# A minibinder against a TetR family regulator

The target, a TetR family transcriptional regulator from Pseudomonadota: MAVEDDGLRADARANRDRILEVARKALTADPETPLSAIGKAAGVGQGTLYRHFPTREALALAIYRKEISAVAALASTLLQEHPPLEAFRLWCAQLAESSAMKRGVAKLLQGATSEHDEREAYQQMVLAVHSLIAACQASGAIDRGANADDVLMLLGVLWQIPSHPGRDAQAARIISLIFRGLGAKD

The 65-residue starting binder: DESRSRRRIFRIFERVLDYLRANGFVSDPAVEFLLKILENNGDGLTDDDRFEIFRIFFRYFFFRV

Here is the predicted structure of the unmutated complex.
């Protein structure tokens, strides 16, 4: 009974996660992808998909919230696995990689997000940046005067980098400029 | 202190925007205007005003193209 219950919950989480990953890829490639095509690609019936995501806008918001939550959660994982400055650099690189997802769903989000959604995402991200900054400051890796709100605003430019062959190099140069400004000590 | 750190961060932000413009990024004038407000008036803003300005930046960079 308990094992079967856990298996059913795991299947439901896997099903929802598969839908979101299929949708993220599809909408990143073509924001006009219909829900029916996403359901087919995810191997779920239209009724199951509609019950989870009644509109493309609801699906886009779910994709976006999942991405923000994953990037925010990555901060603690990286701090457990790396020295603080390296964790912060790796986190910034992952933030830059998330920009493709944002561009894929941004138009759908423009009428679908409430002030509450924006505040929730902001709070998660500023807490993540605060933990990275605090760890770096405690180890002496960056200057003590940096504030998480200001740094998050500065990091937002990483999500404005257009998709093009030189994007990774451009992101790395911008991250380097930001870290130099924070007083990073390699 | 926090005011000196903020001014330095905002100068870096301007350099980053200049770099992006030189490489094809089209910056929104509203974002540049809000950055100047924060640079010139940051310590004089209430916590609520600061939050609203940062929320607009966050929405612009993280929710919009």
């Amino acid at each position: 009974m308990a094992v079967e219950d856990d298996g059913l919950r795991a299947d439901a989480r896997a099903n929802r996660d598969r839908i979101l990953e299929v949708a993220r890829k599809a909408l990143t490639a073509d924001p006009e992808t219909p829900l029916s095509a996403i359901g087919k690609a995810a191997g779920v019936g239209q009724g199951t998909l509609y019950r989870h995501f009644p509109t493309r806008e609801a699906l886009a918001l779910a994709i976006y919230r999942k991405e923000i939550s994953a990037v925010a959660a990555l901060a603690s994982t990286l701090l457990q696995e790396h020295p603080p400055l390296e964790a912060f650099r790796l986190w910034c690189a992952q933030l830059a990689e998330s920009s493709a997802m944002k561009r894929g769903v941004a138009k759908l989000l423009q009428g679908a997000t409430s002030e509450h959604d924006e505040r929730e995402a902001y709070q998660q991200m500023v807490l993540a940046v605060h933990s990275l900054i605090a760890a770096c400051q405690a180890s002496g890796a960056i200057d003590r005067g940096a504030n998480a709100d200001d740094v998050l605003m500065l990091l937002g430019v990483l999500w404005q980098i257009p998709s093009h062959p030189g994007r990774d190099a451009q992101a790395a140069r911008i991250i380097s400029l930001i870290f130099r400004g924070l007083g990073a000590k390699d | 202190d926090e005011s000196r750190s903020r001014r330095r961060i905002f100068r870096i932000f301007e350099r980053v925007l200049d770099y992006l413009r030189a490489n094809g990024f089209v910056s929104d004038p509203a974002v540049e205007f809000l950055l100047k407000i924060l640079e010139n008036n940051g310590d004089g803003l209430t916590d609520d005003d600061r939050f609203e300005i940062f929320r607009i930046f966050f929405r612009y960079f993280f929710f919009r193209v």

The site was mostly helical. Target residues Met153, Leu154, Val157, Ile174, Leu177 and Leu182 offered a hydrophobic surface, accompanied by the aromatics Tyr122 and Trp159 and the acids Glu118, Asp143, Asp149 and Asp150. All structures here were models, and every effect on binding was predicted from them rather than measured.

## The binder's helices and loops

In step 1, Ile12→Val + Phe54→Leu + Arg64→Met weakened the modelled interface. The mutations lay in the binder's first helix, third helix and tail, respectively. Neither the start nor the variant could be placed reliably on the target, so contacts could not explain the loss. The start remained the working design.

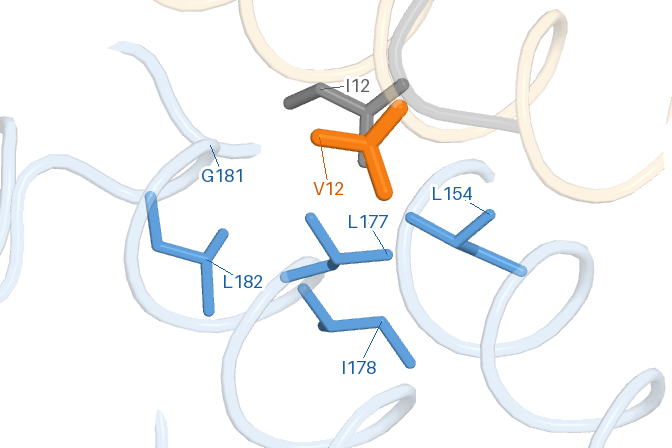
Ile12→Val near target Leu154, Leu177 and Ile178, with the old side chain gray, the new one orange and target residues blue. Throughout, dashed lines are the polar contacts of just the one model drawn; the discussion ignores those that don't recur across predictions.

Following Phe25→Thr in step 2, the binder was predicted to bind about as strongly as before. Replacing an aromatic ring with a small polar group in the loop after the first helix left the pose uncertain, and the mutation was dropped.

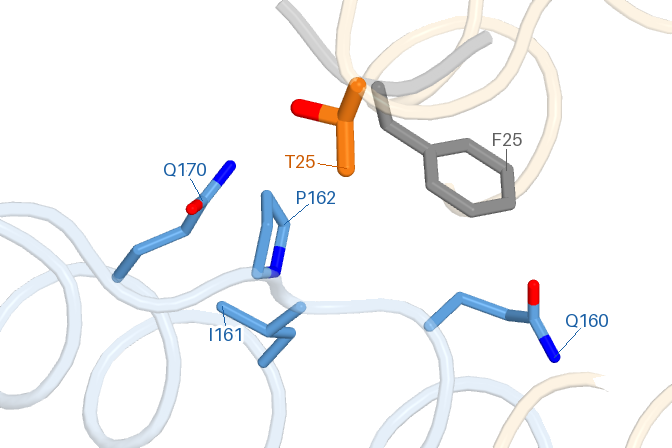
Phe25→Thr with target Gln160, Ile161, Pro162 and Gln170.

The Arg59→Glu variant of step 3 was expected to bind about as well as the start. This charge reversal just beyond the third helix produced no dependable pose and was not kept.

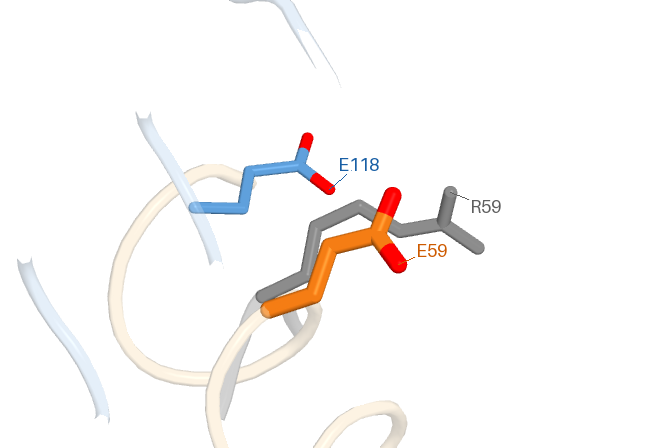
Arg59→Glu with target Glu118.

Step 4 introduced Phe63→Leu, with essentially no change in computed binding. The tail position became smaller but stayed hydrophobic, the placement stayed unresolved, and Phe63 was retained.

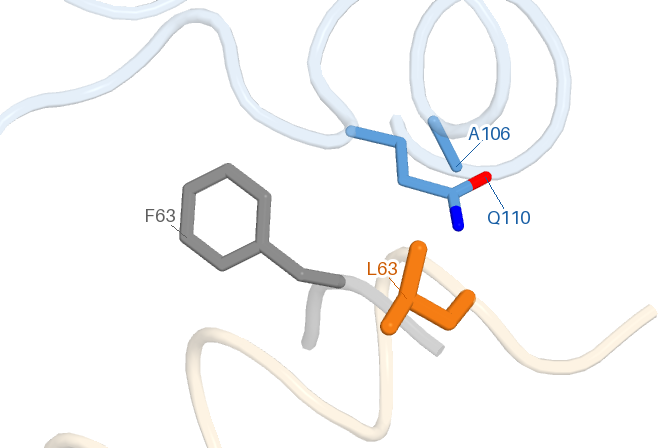
Phe63→Leu near target Ala106 and Gln110, with the old binder superposed on the new pose.

I read Arg50→Gly, step 5, as a loss for predicted binding. Glycine may have destabilized the third helix, although there were no trustworthy contacts to interpret. It was discarded.

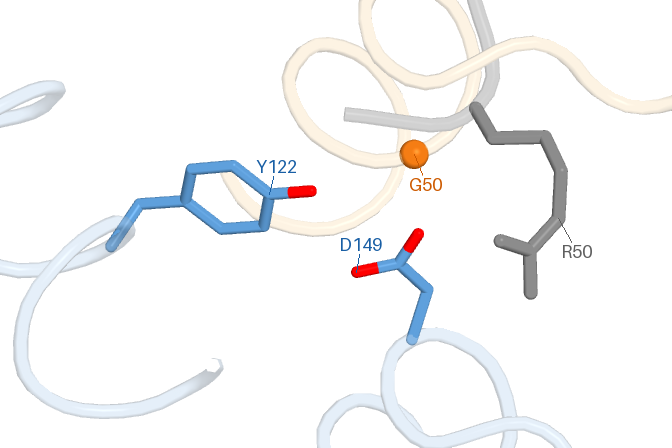
Arg50→Gly near target Tyr122 and Asp149, with the old binder superposed on the new pose.

## Around target Asp150, Leu154 and Gln160

In step 6, Ser5→Met + Arg50→His + Phe62→Leu greatly strengthened the modelled interface, and a well-defined pose emerged. In the binder's first helix, Met5 lay against target Asp143, Gly145, Ala146 and Leu182. Binder His50 rested on target Asp149 and hydrogen-bonded to Asp150, while Leu62 in the tail met target Lys102 and Ala106.

Methionine offers nonpolar reach that serine lacks, and histidine can both pack and donate a hydrogen bond to a carboxylate. Either could have helped, but no mutation was isolated. All three entered the working design.

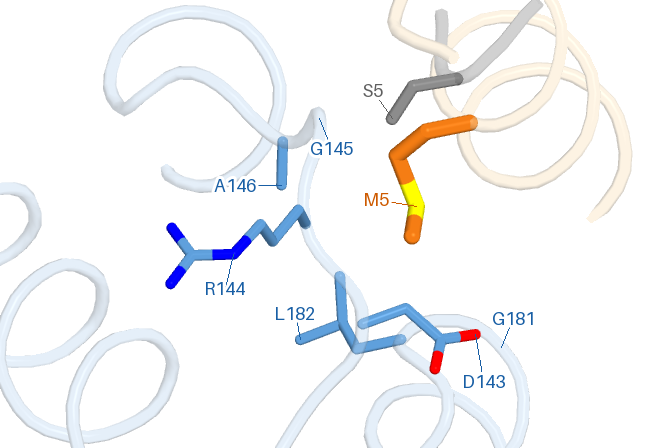
Ser5→Met with target Asp143, Gly145, Ala146 and Leu182.

Following Phe57→Ile + Phe61→Ile + Phe63→Trp in step 7, predicted binding was weaker. In the third helix, Ile57 kept target Gly156 and a backbone hydrogen bond to Gln160, but traded packing against Val157 and Gln160 for Met153. In the tail, Ile61 kept target Trp159 but lost Ser99, and Trp63 lost the contact with target Gln110. New contacts elsewhere apparently did not compensate, and the set was rejected.

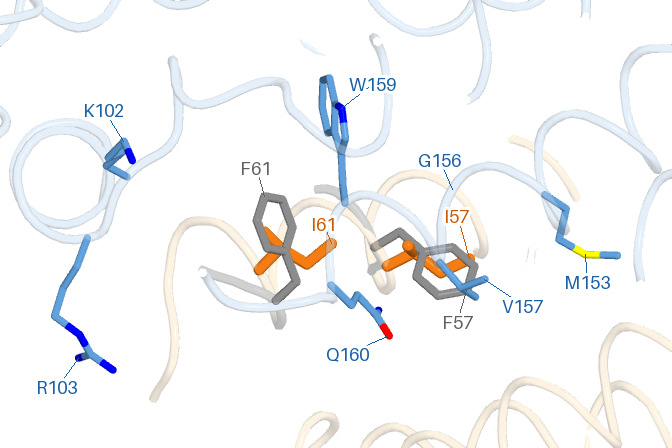
Phe57→Ile + Phe61→Ile with target Met153, Gly156, Val157, Trp159 and Gln160.

The Arg8→Asn + Ile9→Arg variant of step 8 was predicted to bind far worse, and its pose became uncertain. In the first helix, Arg8 had formed a salt bridge with target Asp143 and a hydrogen bond to the Gly181 backbone. Its neighbor Ile9 had nestled against target Asp150, Leu154 and Leu182. Removing a charge pair and forcing a charge against leucines were both plausible causes. Neither mutation was kept.

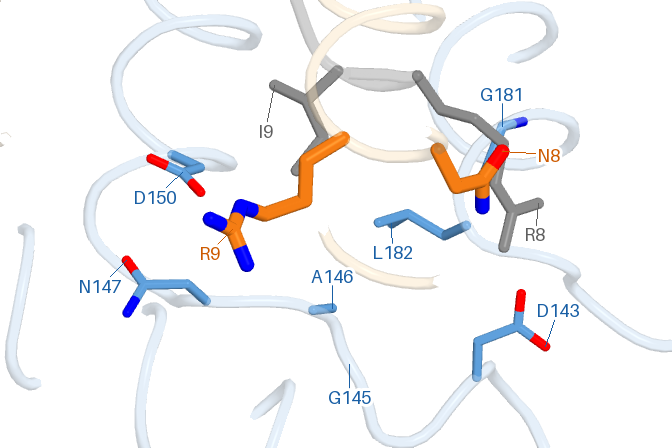
Arg8→Asn + Ile9→Arg with target Asp143, Asp150, Gly181 and Leu182.

Step 9 introduced Phe13→Val, and the result was a large loss of computed binding. From the first helix, Phe13 had covered target Met153, Leu154 and Val157; with valine, the binder could no longer be placed reliably. Valine was probably too short to span this patch, and it also suits helices less well. Phe13 stayed.

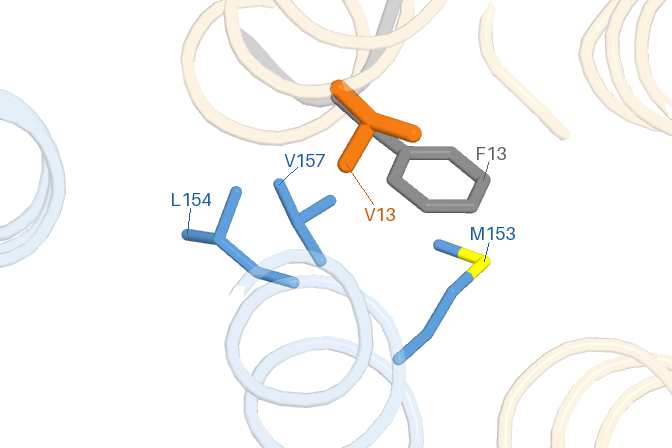
Phe13→Val with target Met153, Leu154 and Val157.

## The face of the binder's third helix

I read Phe57→Gln, step 10, as a gain for predicted binding. The ring had lain across target Gly156, Val157 and Gln160. Glutamine kept the Gly156 contact and hydrogen-bonded to the backbone of target Met153, suggesting that accessible main chain here favored a polar partner. Elsewhere, binder Phe25 gained target His164 and Gln170, while binder Leu20 lost target Gln160. Gln57 was carried forward.

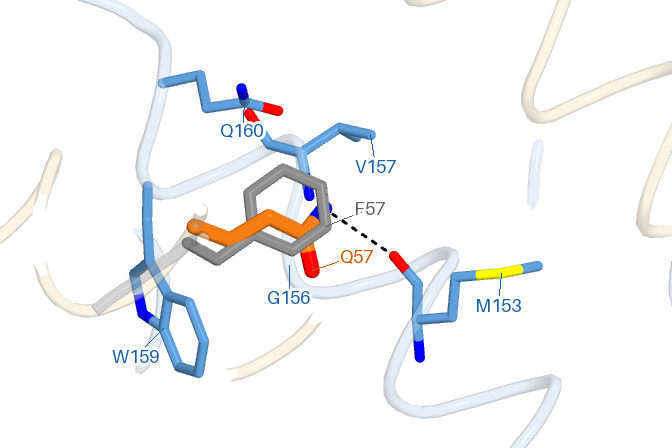
Phe57→Gln with target Met153, Gly156, Val157 and Gln160.

In step 11, Arg55→Lys + Phe58→Ser strengthened the modelled interface. Binder Lys55 still lay against target Glu118, but without arginine's salt bridge. Binder Phe58 had contacted target Tyr64, Ile68 and Trp159, whereas serine only grazed Tyr64, Lys102 and Trp159.

These local losses did not explain the gain. The binder may have settled differently, since its Tyr19, Leu20 and Phe25 picked up target Ile174, Gln160 and Ile161, respectively, though other contacts disappeared. Both mutations joined the working design.

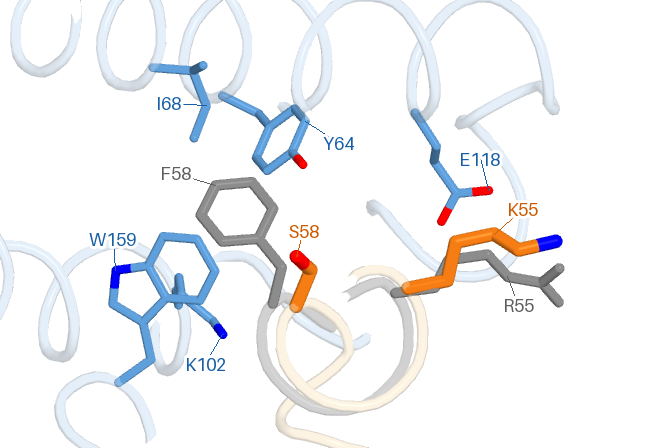
Arg55→Lys + Phe58→Ser with target Tyr64, Ile68, Lys102, Glu118 and Trp159.

## The target's Gln170 to Leu182 stretch and the binder's tail

Following Ile12→Leu + Ser58→Met + Phe61→Ala in step 12, the binder was expected to bind more weakly. In the first helix, Leu12 kept target Leu154 but exchanged Leu177 and Gly181 for Ile178. Binder Met58 reached target Tyr64 and Trp159, and binder Ala61 also touched that tryptophan, where Phe61 had lacked a steady partner. Meanwhile, binder Arg15 lost target Leu177, and binder Glu52 approached the like charge of target Glu115. Poorer coverage of Leu177 or that repulsion may have mattered. The set was dropped.

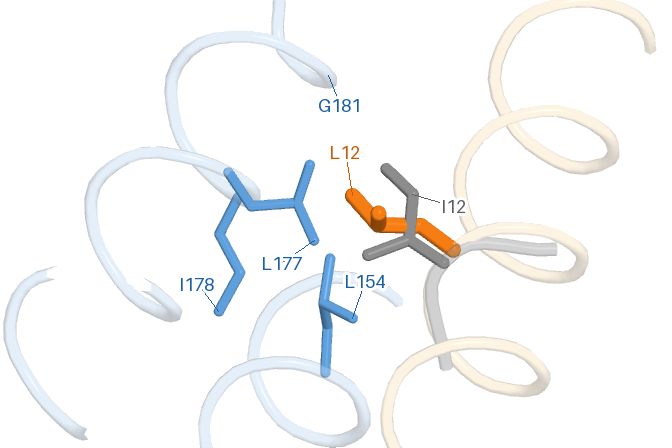
Ile12→Leu with target Leu154, Leu177, Ile178 and Gly181.

The Phe25→Tyr + Val65→Gln variant of step 13 was predicted to bind worse. Binder Phe25 had sat against target Ile161, Pro162, His164 and Gln170. Tyrosine preserved most of that packing and hydrogen-bonded to His164 and Gln170. The binder's terminal residue 65 had no persistent partner in either form. The contacts offered no clear reason for the loss, and the pair was rejected.

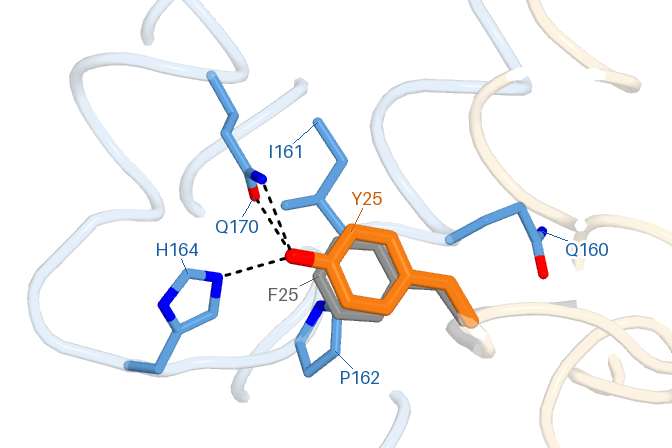
Phe25→Tyr with target Ile161, Pro162, His164 and Gln170.

Step 14 introduced Phe10→Tyr + Val16→Leu, with no appreciable change in computed binding. In the first helix, either ring at position 10 touched target Met153. Binder Leu16 added target Leu177 and Ile178 to valine's partners, Val157 and Ile174. However, binder Arg6 lost its salt bridge to target Asp150, and binder Arg15 lost target Leu177, perhaps offsetting the extra packing. The working design stood.

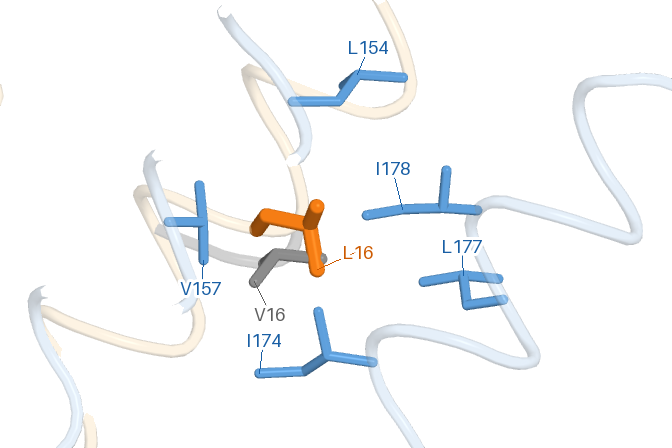
Val16→Leu with target Val157, Ile174, Leu177 and Ile178.

I read Val65→Gln alone, step 15, as a loss for predicted binding, and it was not kept. Neither side chain held a steady target contact, although binder Phe25 lost target Ile161, so the effect was presumably indirect. The loss in step 13 therefore could not be pinned on Tyr25.

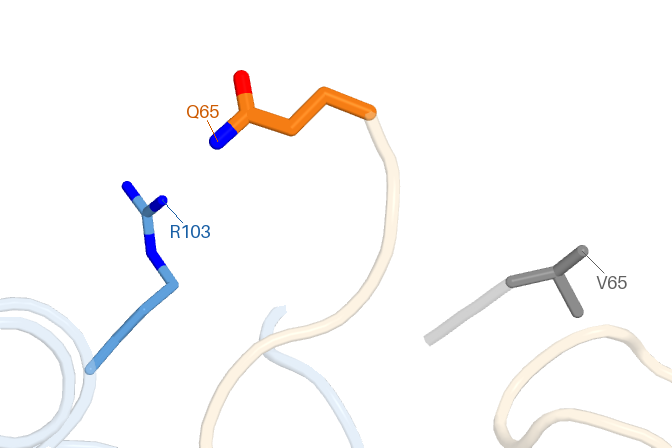
Val65→Gln near target Arg103, with the old binder superposed on the new pose.

## The whole interface

The best design came from step 11 and carried Ser5→Met + Arg50→His + Arg55→Lys + Phe57→Gln + Phe58→Ser + Phe62→Leu. It had a confidently modelled interface and was predicted to bind far better than the start.

Its sequence: DESRMRRRIFRIFERVLDYLRANGFVSDPAVEFLLKILENNGDGLTDDDHFEIFKIQSRYFLFRV

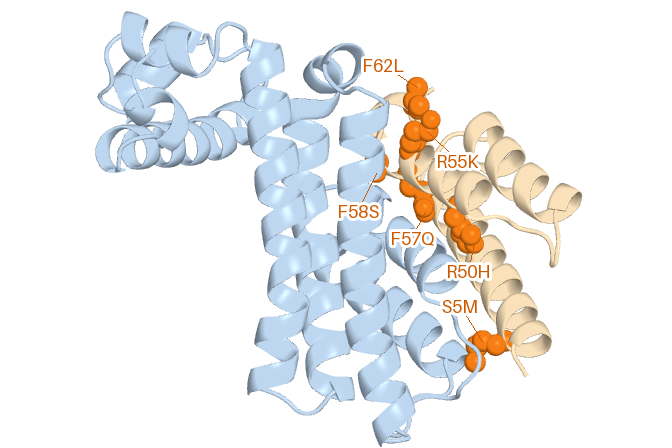
The final complex, with the target pale blue, the binder pale orange and side chains that differ from the start as orange spheres.

The predictions favored a hydrophobic face on the binder's first helix, built from Met5, Ile9, Ile12, Phe13 and Val16, over the target surface around Leu154. The large ring at position 13 had the clearest individual support. Alongside that face, binder Arg6 and Arg8 paired with target Asp150 and Asp143, and Phe25 in the binder's loop covered target Ile161 and Pro162.

On the third helix, they favored hydrogen-bonding side chains, with Gln57 reaching the target's Met153 backbone and His50 reaching target Asp150, while binder aromatics Phe51 and Phe54 met target Tyr122. The binder's Met5, His50, Lys55, Ser58 and Leu62 were supported only in combination.

The predictions argued most strongly against shrinking Phe13 to valine or disrupting the charged and hydrophobic pair at positions 8 and 9. They also disfavored glycine at 50 and glutamine at 65, and did not reliably reward extra contacts.